User: The target is single-stranded DNA-binding protein from an Acidimicrobiales bacterium: MNVVVLHGTLSSDAVTRALPSGDRLVQLELTIREAGSPTASVPLAWIGAPARATSWLAGTELVVRGRVQRRFFRVSGTTSSRTEVVVEAAVPARQRARASALVRAASVVLADGSETDALEVR

The starting nanobody, numbered sequentially along its chain, is: QVQLVESGGGLVQAGGSLRLSCAASGNIYRSYLMGWYRQTPGSQRELVATINNRYGNYAGNTNYVDSVKGRFTISGDNAKNTVYLQMSSLKPEDTAVYYCNLTASDPDSDDEEEYWGQGTQVTVSS

Backbone model:
């Protein structure tokens, strides 16, 4: 299982790129601050992002669900890597109902609801 | 409610230059993404270049497909609601109908409005 839920603030404006397939890629830099922890910077990649994501500016507060991936590639014969979160869903944190639904969807992935339903027999 | 009008197409020899224009009219007060697409007969439209025209913040957010990088430049004039595609070092494979696209969005909504121009022919001869 590979599920990440992040809550943070954009440190820069959303960057929109066109992929050769014609898909929209939106790249985001999310800053996460937690009490007692160093500030974390998390690069996000959103393939097939909705148009609303192209309008997000630095300072936008987001709730994000996605997957961690580490990509490997070669540069002049040297192997390098990049760790990023591949976005599955993201919404402004101000949209509380949507943010809650996004977080609940991640929890459902972890839960065994089918086994629970079978044991309780409706 | 938005109309897009392309102009600037035509016939040009290989190595030549053209500048396409896409004038947007109508009520577009929101952030929007504009792009140029091209299509040859029997193929799907392919993306050429995009620019993000955020109200009050539009610098530096452009993108290109690899085949046109270094040869094509997309730019915008928000005061005129017009986007340009400067094409240089044109090749016969750049021959296509070029379409302007505008996608308007609200940062808080999944709803988006998409508009297409009528297309302008670019023909690059050997």
């Amino acid at each position: 299982m590979n599920v990440v839920v992040l809550h943070g603030t954009l440190s820069s404006d959303a960057v929109t790129r066109a992929l050769p397939s014609g898909d929209r890629l939106v790249q985001l830099e999310l800053t996460i601050r937690e009490a007692g922890s160093p500030t974390a910077s998390v690069p996000l990649a959103w393939i097939g992002a909705p148009a609303r994501a192209t309008s997000w500016l630095a300072g936008t507060e987001l709730v994000v669900r996605g997957r961690v991936q580490r990509r490997f590639f070669r540069v002049s014969g040297t192997t390098s890597s990049r760790t990023e979160v591949v976005v599955e869903a993201a919404v402004p944190a101000r949209q509380r109902a949507r943010a809650s639904a996004l977080v609940r969807a991640a929890s459902v992935v972890l839960a065994d609801g089918s086994e629970t339903d079978a044991l309780e027999v409706r | 409610q938005v109309q897009l009008v392309e102009s600037g197409g035509g016939l040009v020899q290989a190595g030549g230059s053209l500048r396409l224009s896409c004038a947007a009219s109508g009520n577009i007060y929101r952030s929007y993404l504009m792009g140029w697409y091209r299509q040859t007969p029997g193929s799907q439209r392919e993306l050429v270049a995009t620019i993000n025209n955020r109200y009050g913040n539009y610098a530096g957010n452009t993108n290109y497909v690899d085949s046109v990088k270094g040869r094509f430049t997309i730019s915008g004039d928000n005061a005129k609601n017009t986007v340009y595609l400067q094409m240089s070092s044109l090749k016969p494979e750049d021959t296509a109908v070029y379409y302007c696209n505008l996608t308007a969005s609200d940062p808080d909504s999944d709803d988006e409005e998409e508009y297409w121009g009528q297309g302008t022919q670019v023909t690059v001869s050997s």

All structures and binding effects here are computed estimates, untested by experiment. Would the nanobody's Ser31Phe/Pro107Phe/Asp108Asn/Glu112Arg variant lose grip on the target?

Reply: Yes, its predicted grip loosens. Neither version has a reliable modeled placement, so contacts cannot explain why. The starting design remains the parent sequence.

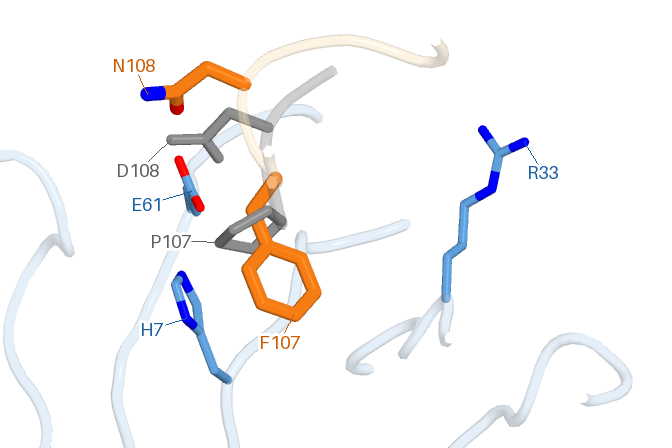
Pro107Phe/Asp108Asn is shown with old side chains gray, new ones orange, and target His7, Arg33 and Glu61 blue. The close-ups each come from a single predicted structure, whose polar contacts are dashed; some don't hold up in repeat predictions, and the text doesn't count them.

User: Is the effect of Asn57Met/Ser105Ala/Asp106Arg/Asp110Leu on affinity positive, negative, or null?

Reply: Negative, by prediction. There is still no dependable interface to interpret.

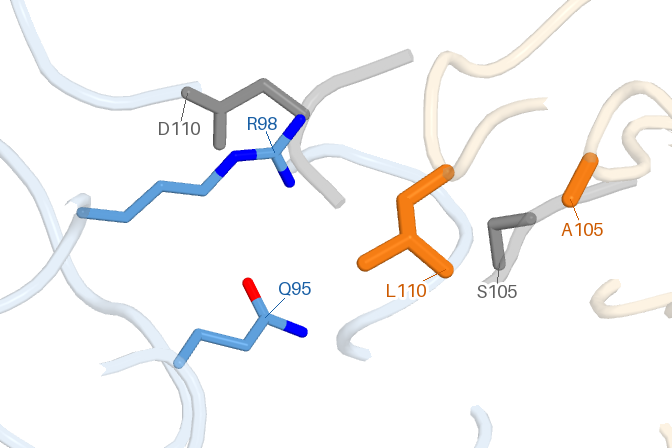
Ser105Ala/Asp110Leu is shown with target Gln95 and Arg98.

User: Does Thr103Asp/Asp108Gly/Glu112Asp make a worse binder than the parent sequence?

Reply: Yes, it is predicted to bind worse. These swaps, all in the CDR3 loop, leave the binding site uncertain.

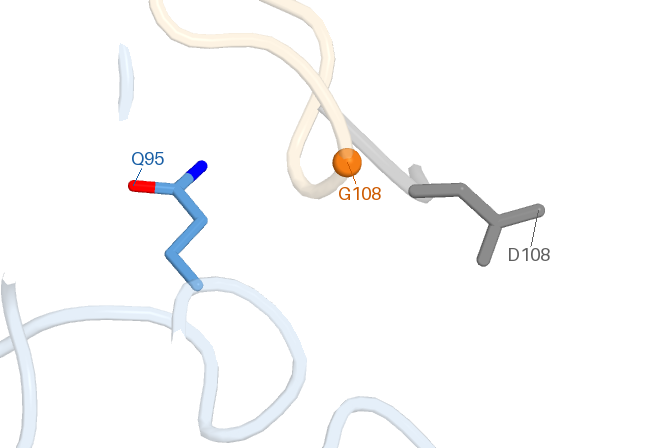
Asp108Gly is shown with target Gln95.

User: Would Ser105Trp/Ser109Gln loosen the grip?

Reply: No, the predicted grip tightens, and this becomes the parent sequence. A defined interface appears, with Trp105 lying against target Ala51, Arg52 and Ser55, while Gln109 grazes target Gln95. The broad indole ring plausibly steadies CDR3 on this helix, though neither swap is tested alone.

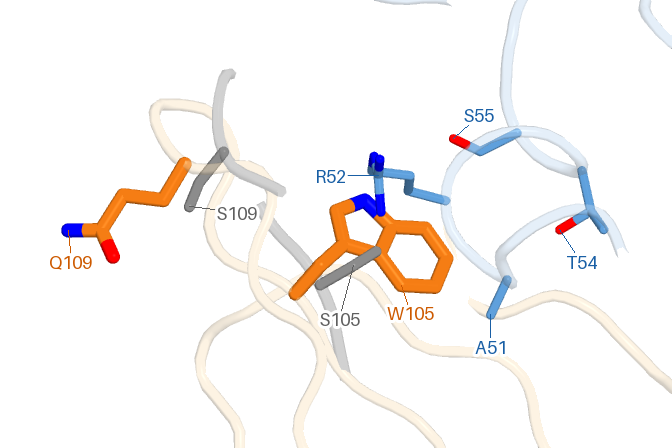
Ser105Trp/Ser109Gln is shown with target Ala51, Arg52, Thr54 and Ser55.

User: How does Asn52Val/Tyr58Phe/Thr103Ala/Trp105Ser affect affinity?

Reply: The predicted effect is strongly negative, and the defined interface disappears. In the parent sequence, Asn52 hydrogen-bonds to target Thr54, Thr103 and Trp105 both cover target Ala51, and Tyr58 makes no lasting contact. Removing several helix contacts together may be too costly.

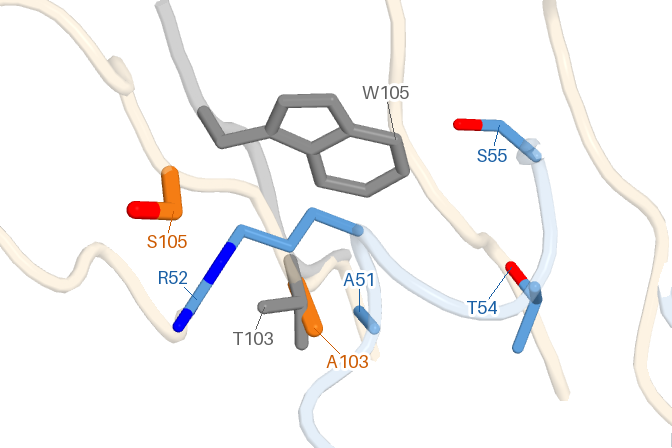
Thr103Ala/Trp105Ser is shown with target Ala51, Arg52, Thr54 and Ser55.

User: Is the binder worse after Pro107Arg/Glu112Asp?

Reply: Yes, it is expected to bind worse. Pro107 only brushes target Arg94 and Gln95; Arg107 hydrogen-bonds to both through its backbone but brings positive charge near that arginine. Asp112 keeps the salt bridge to target Arg52, yet loses glutamate's bond to that residue's backbone and its packing against target Pro50 and Ala51. Repulsion and shorter reach could both contribute.

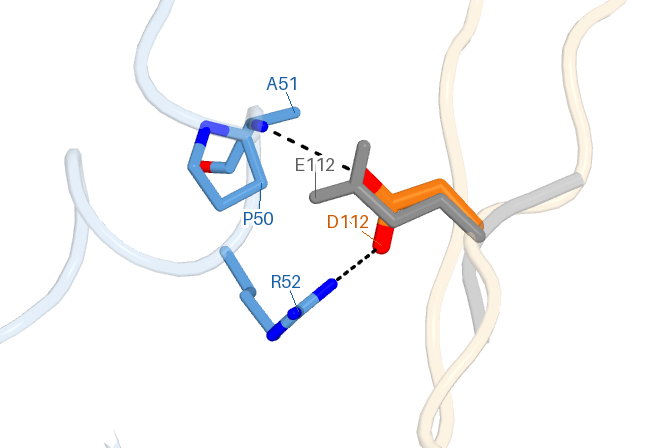
Glu112Asp is shown with target Pro50, Ala51 and Arg52.

User: Would the Leu33Gly/Arg54Tyr variant lose grip?

Reply: Yes, its predicted grip loosens sharply, and its placement becomes uncertain. Beforehand, Leu33 rests on target Ala51 and Arg54 on target Ser55. Glycine may leave a cavity, and tyrosine may fit less readily than flexible arginine.

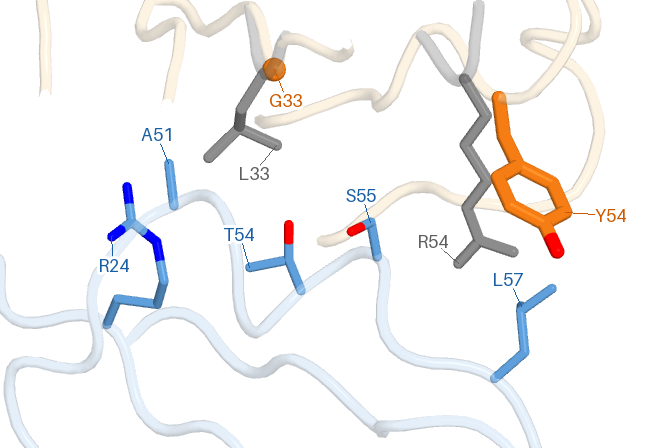
Leu33Gly/Arg54Tyr is shown with target Arg24, Ala51, Thr54, Ser55 and Leu57.

User: Is Asp110Gln/Glu112Asp positive, negative, or null for affinity?

Reply: Strongly negative in the prediction, with no reliable placement. The parent's Asp110 and Glu112 form salt bridges with target Arg98 and Arg52, respectively. Neutralizing one acid while shortening the other probably weakens the match to this basic surface.

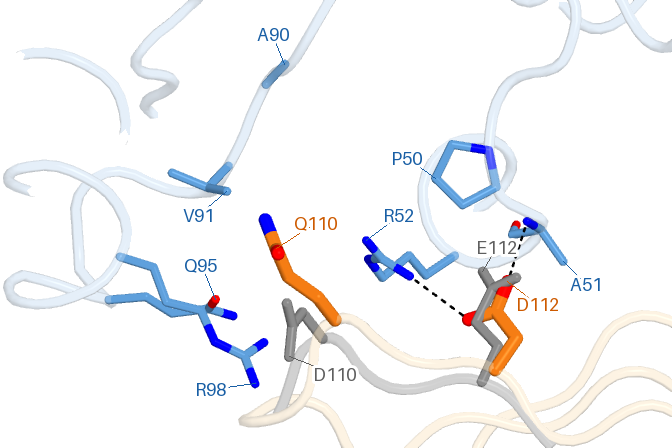
Asp110Gln/Glu112Asp is shown with target Pro50, Ala51, Arg52, Gln95 and Arg98.

User: Does Asn52Val/Arg54Asn bind worse than the parent sequence?

Reply: Yes, predicted binding is worse. Valine cannot reproduce Asn52's hydrogen bond to target Thr54, and asparagine may fall short of target Ser55, where Arg54 rests. The variant's placement is too uncertain to confirm either explanation.

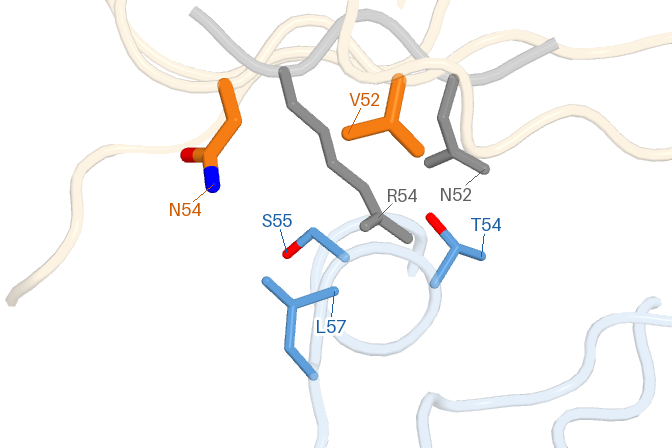
Asn52Val/Arg54Asn is shown with target Thr54, Ser55 and Leu57.

User: Would Ala104Gln/Pro107Asp/Gln109Ser weaken the grip?

Reply: No, the modeled grip tightens, making this the parent sequence. Asp107 replaces proline's faint contact with backbone hydrogen bonds to target Arg94 and Gln95. Arg107 also makes such bonds, but aspartate avoids its charge repulsion, which may help. Position 104 still lacks steady contact, and position 109 shifts from grazing target Gln95 to grazing Arg98.

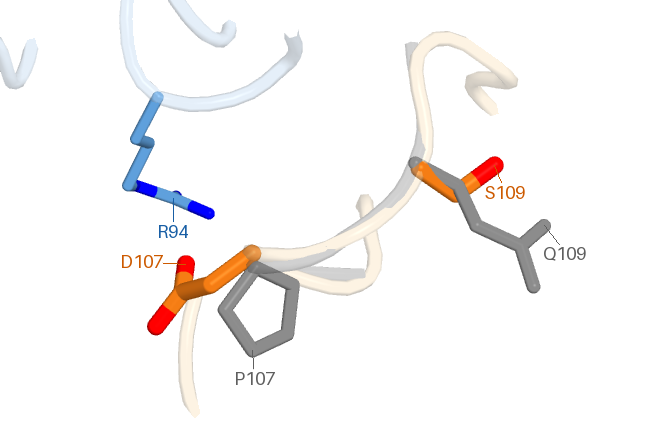
Pro107Asp/Gln109Ser is shown with target Arg94.

User: What is the effect of Tyr32Asn/Thr103Ala on affinity?

Reply: Positive, as computed, and both swaps carry forward. Position 32 has no steady contact either way, and Ala103 touches target Ala51 less than threonine does. Elsewhere, backbone hydrogen bonds form from Leu47 to target Gly22 and from Asp108 to target Arg94 and Gln95. However, Asp107 loses its bond to target Gln95, and Asp110 its links to target Arg52 and Arg98. This exchange does not clearly explain the gain.

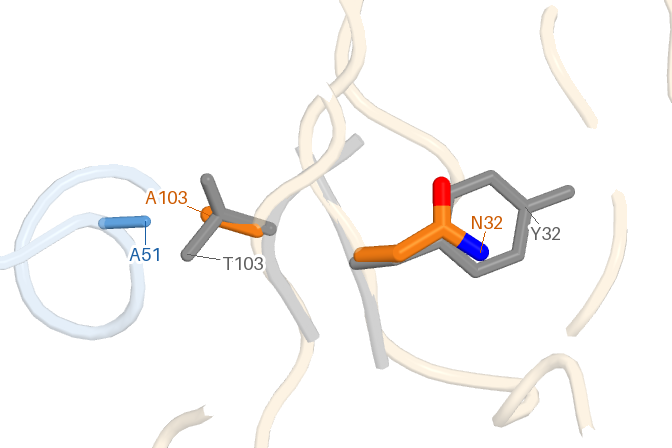
Tyr32Asn/Thr103Ala is shown with target Ala51.

User: Is the binder worse after Asn52Val/Trp105Ser?

Reply: Yes, it is predicted to bind worse. Val52 trades a hydrogen bond for packing at target Thr54, and Ser105 retains only target Arg52 among tryptophan's partners. The nanobody shifts, giving Arg54 a salt bridge to target Asp13 but pulling Leu33 off target Ala51 and Leu47 off target Gly22 and Arg24. The losses apparently outweigh the gains.

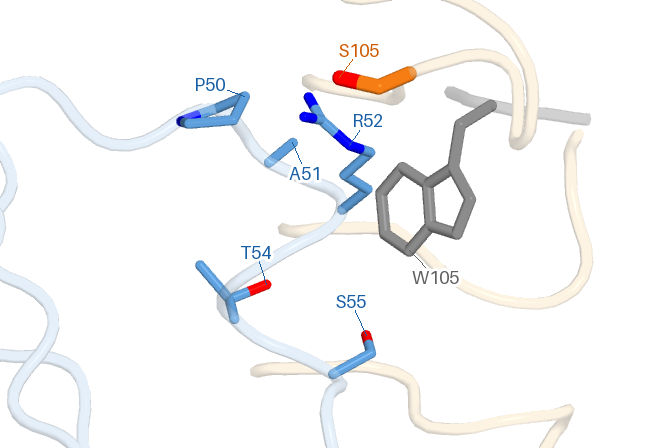
Trp105Ser is shown with target Pro50, Ala51, Arg52, Thr54 and Ser55.

User: Would the Leu33Val/Arg54Lys/Glu112Pro variant lose grip?

Reply: Yes, its predicted grip loosens greatly, leaving no settled interface. In the parent sequence, Leu33 lies against target Arg24 and Ala51, while Arg54 makes only glancing contacts. Proline cannot supply Glu112's salt bridge to target Arg52 or its hydrogen bonds to the target backbone, a likely cost.

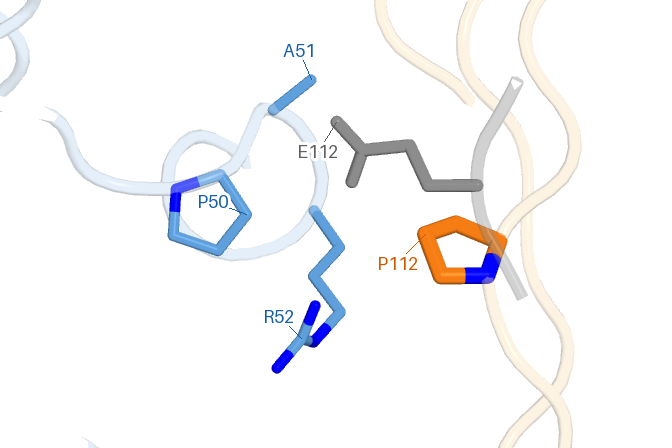
Glu112Pro is shown with target Pro50, Ala51 and Arg52.

User: Is the effect of Leu33Val/Glu112Trp positive, negative, or null?

Reply: Strongly negative for predicted affinity, again without a trustworthy placement. Bulky, neutral tryptophan cannot replace glutamate's charge pairing with target Arg52, although this variant and the previous one also share the shortening of Leu33.

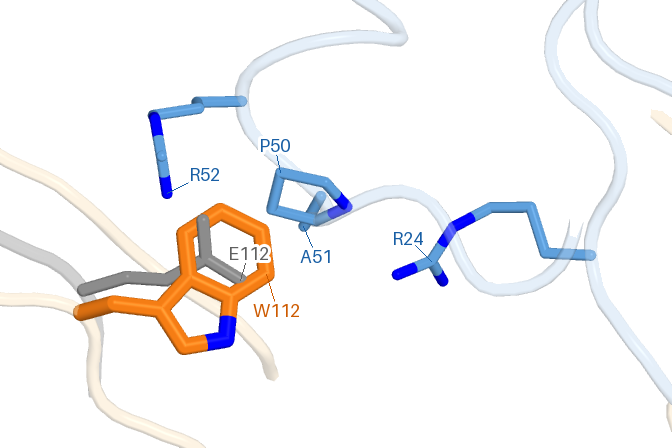
Glu112Trp is shown with target Arg24, Pro50, Ala51 and Arg52.

User: Does Leu33Val/Asn52Val/Trp105Ser/Asp106Arg bind worse than the parent sequence?

Reply: No, it is predicted to bind better and becomes the parent sequence. The nanobody shifts: Val33 keeps target Ala51 and exchanges target Arg24 for Thr54, while Val52 replaces a hydrogen bond with packing against target Thr16 and Thr54. Ser105 gives up tryptophan's packing but hydrogen-bonds to target Arg52's backbone. Arg106 skims that residue, whereas Asp106 has no steady contact. Arg54 also gains a salt bridge to target Asp13.

Since Asn52Val/Trp105Ser alone is unfavorable, Leu33Val, Asp106Arg or both make the difference. Perhaps two compact valines fit together around target Thr54.

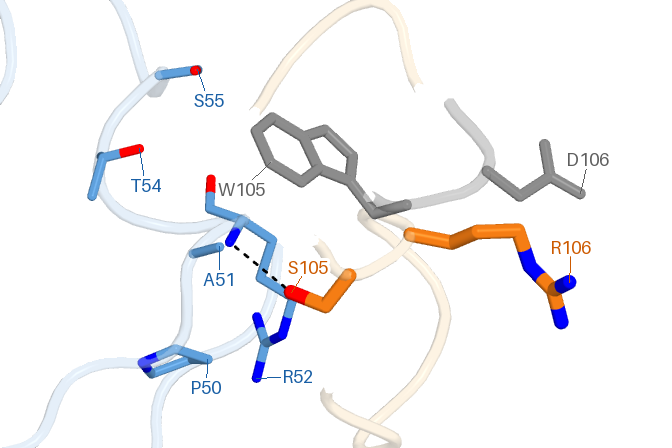
Trp105Ser/Asp106Arg is shown with target Pro50, Ala51, Arg52, Thr54 and Ser55.

User: Would Ser31Tyr/Ser105Asp loosen the grip?

Reply: Yes, the predicted grip loosens sharply, and the placement becomes unreliable. The parent's Ser31 hydrogen-bonds to target Ser55, and Ser105 to target Arg52's backbone. Tyrosine may crowd the helix, while aspartate lacks serine's donor hydroxyl.

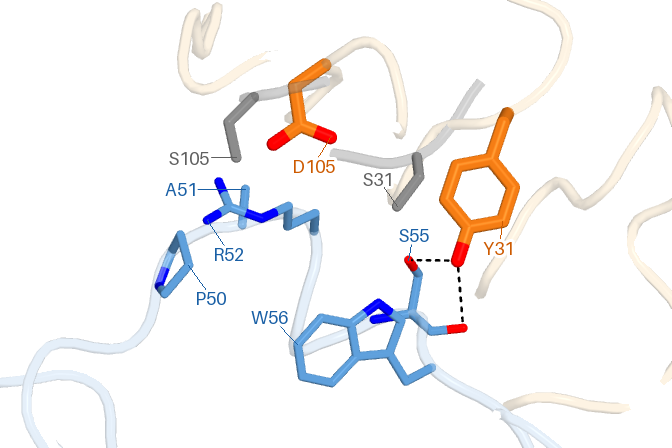
Ser31Tyr/Ser105Asp is shown with target Pro50, Ala51, Arg52, Ser55 and Trp56.

User: Which design is best overall?

Reply: The one carrying Tyr32Asn/Leu33Val/Asn52Val/Thr103Ala/Ala104Gln/Asp106Arg/Pro107Asp, which has a confidently modeled interface and far better predicted binding than the start. Its sequence is: QVQLVESGGGLVQAGGSLRLSCAASGNIYRSNVMGWYRQTPGSQRELVATIVNRYGNYAGNTNYVDSVKGRFTISGDNAKNTVYLQMSSLKPEDTAVYYCNLAQSRDDSDDEEEYWGQGTQVTVSS

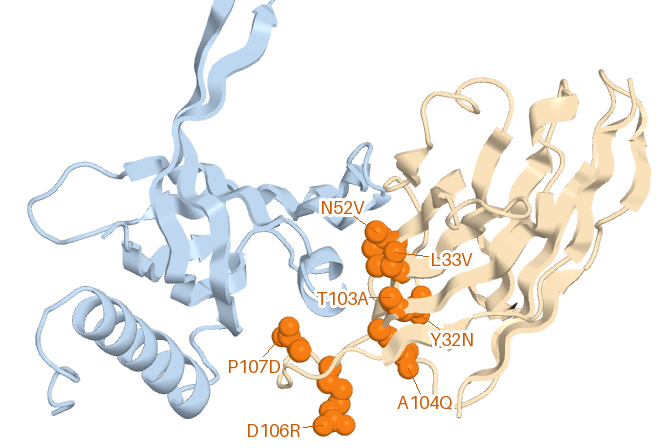
The final complex shows the target pale blue, the binder pale orange, and side chains changed from the start as orange spheres.

User: What does this target want from a binder?

Reply: The predictions favor an acidic CDR3 facing the target's arginines: Asp107 pairs with target Arg94, Asp110 with target Arg52 and Arg98, and Glu112 with target Arg24. Along the target helix they favor compact side chains, with Val33 and Val52 packing around target Thr54, and Ser31 and Ser105 supplying hydrogen bonds. The binder's long, positive Arg54 reaches target Asp13. Its framework adds polar Asn61 and Asn63 along the target strand at Thr16, and hydrophobic Leu47 against target Ala18 and Gly22.

They disfavor variants that replace the binder's Glu112 or Arg54, put arginine at 107 or glycine at 33, or add an aromatic ring at 31. Each warning rests on combined swaps, and context matters: Asn52Val/Trp105Ser is favored only alongside Leu33Val/Asp106Arg.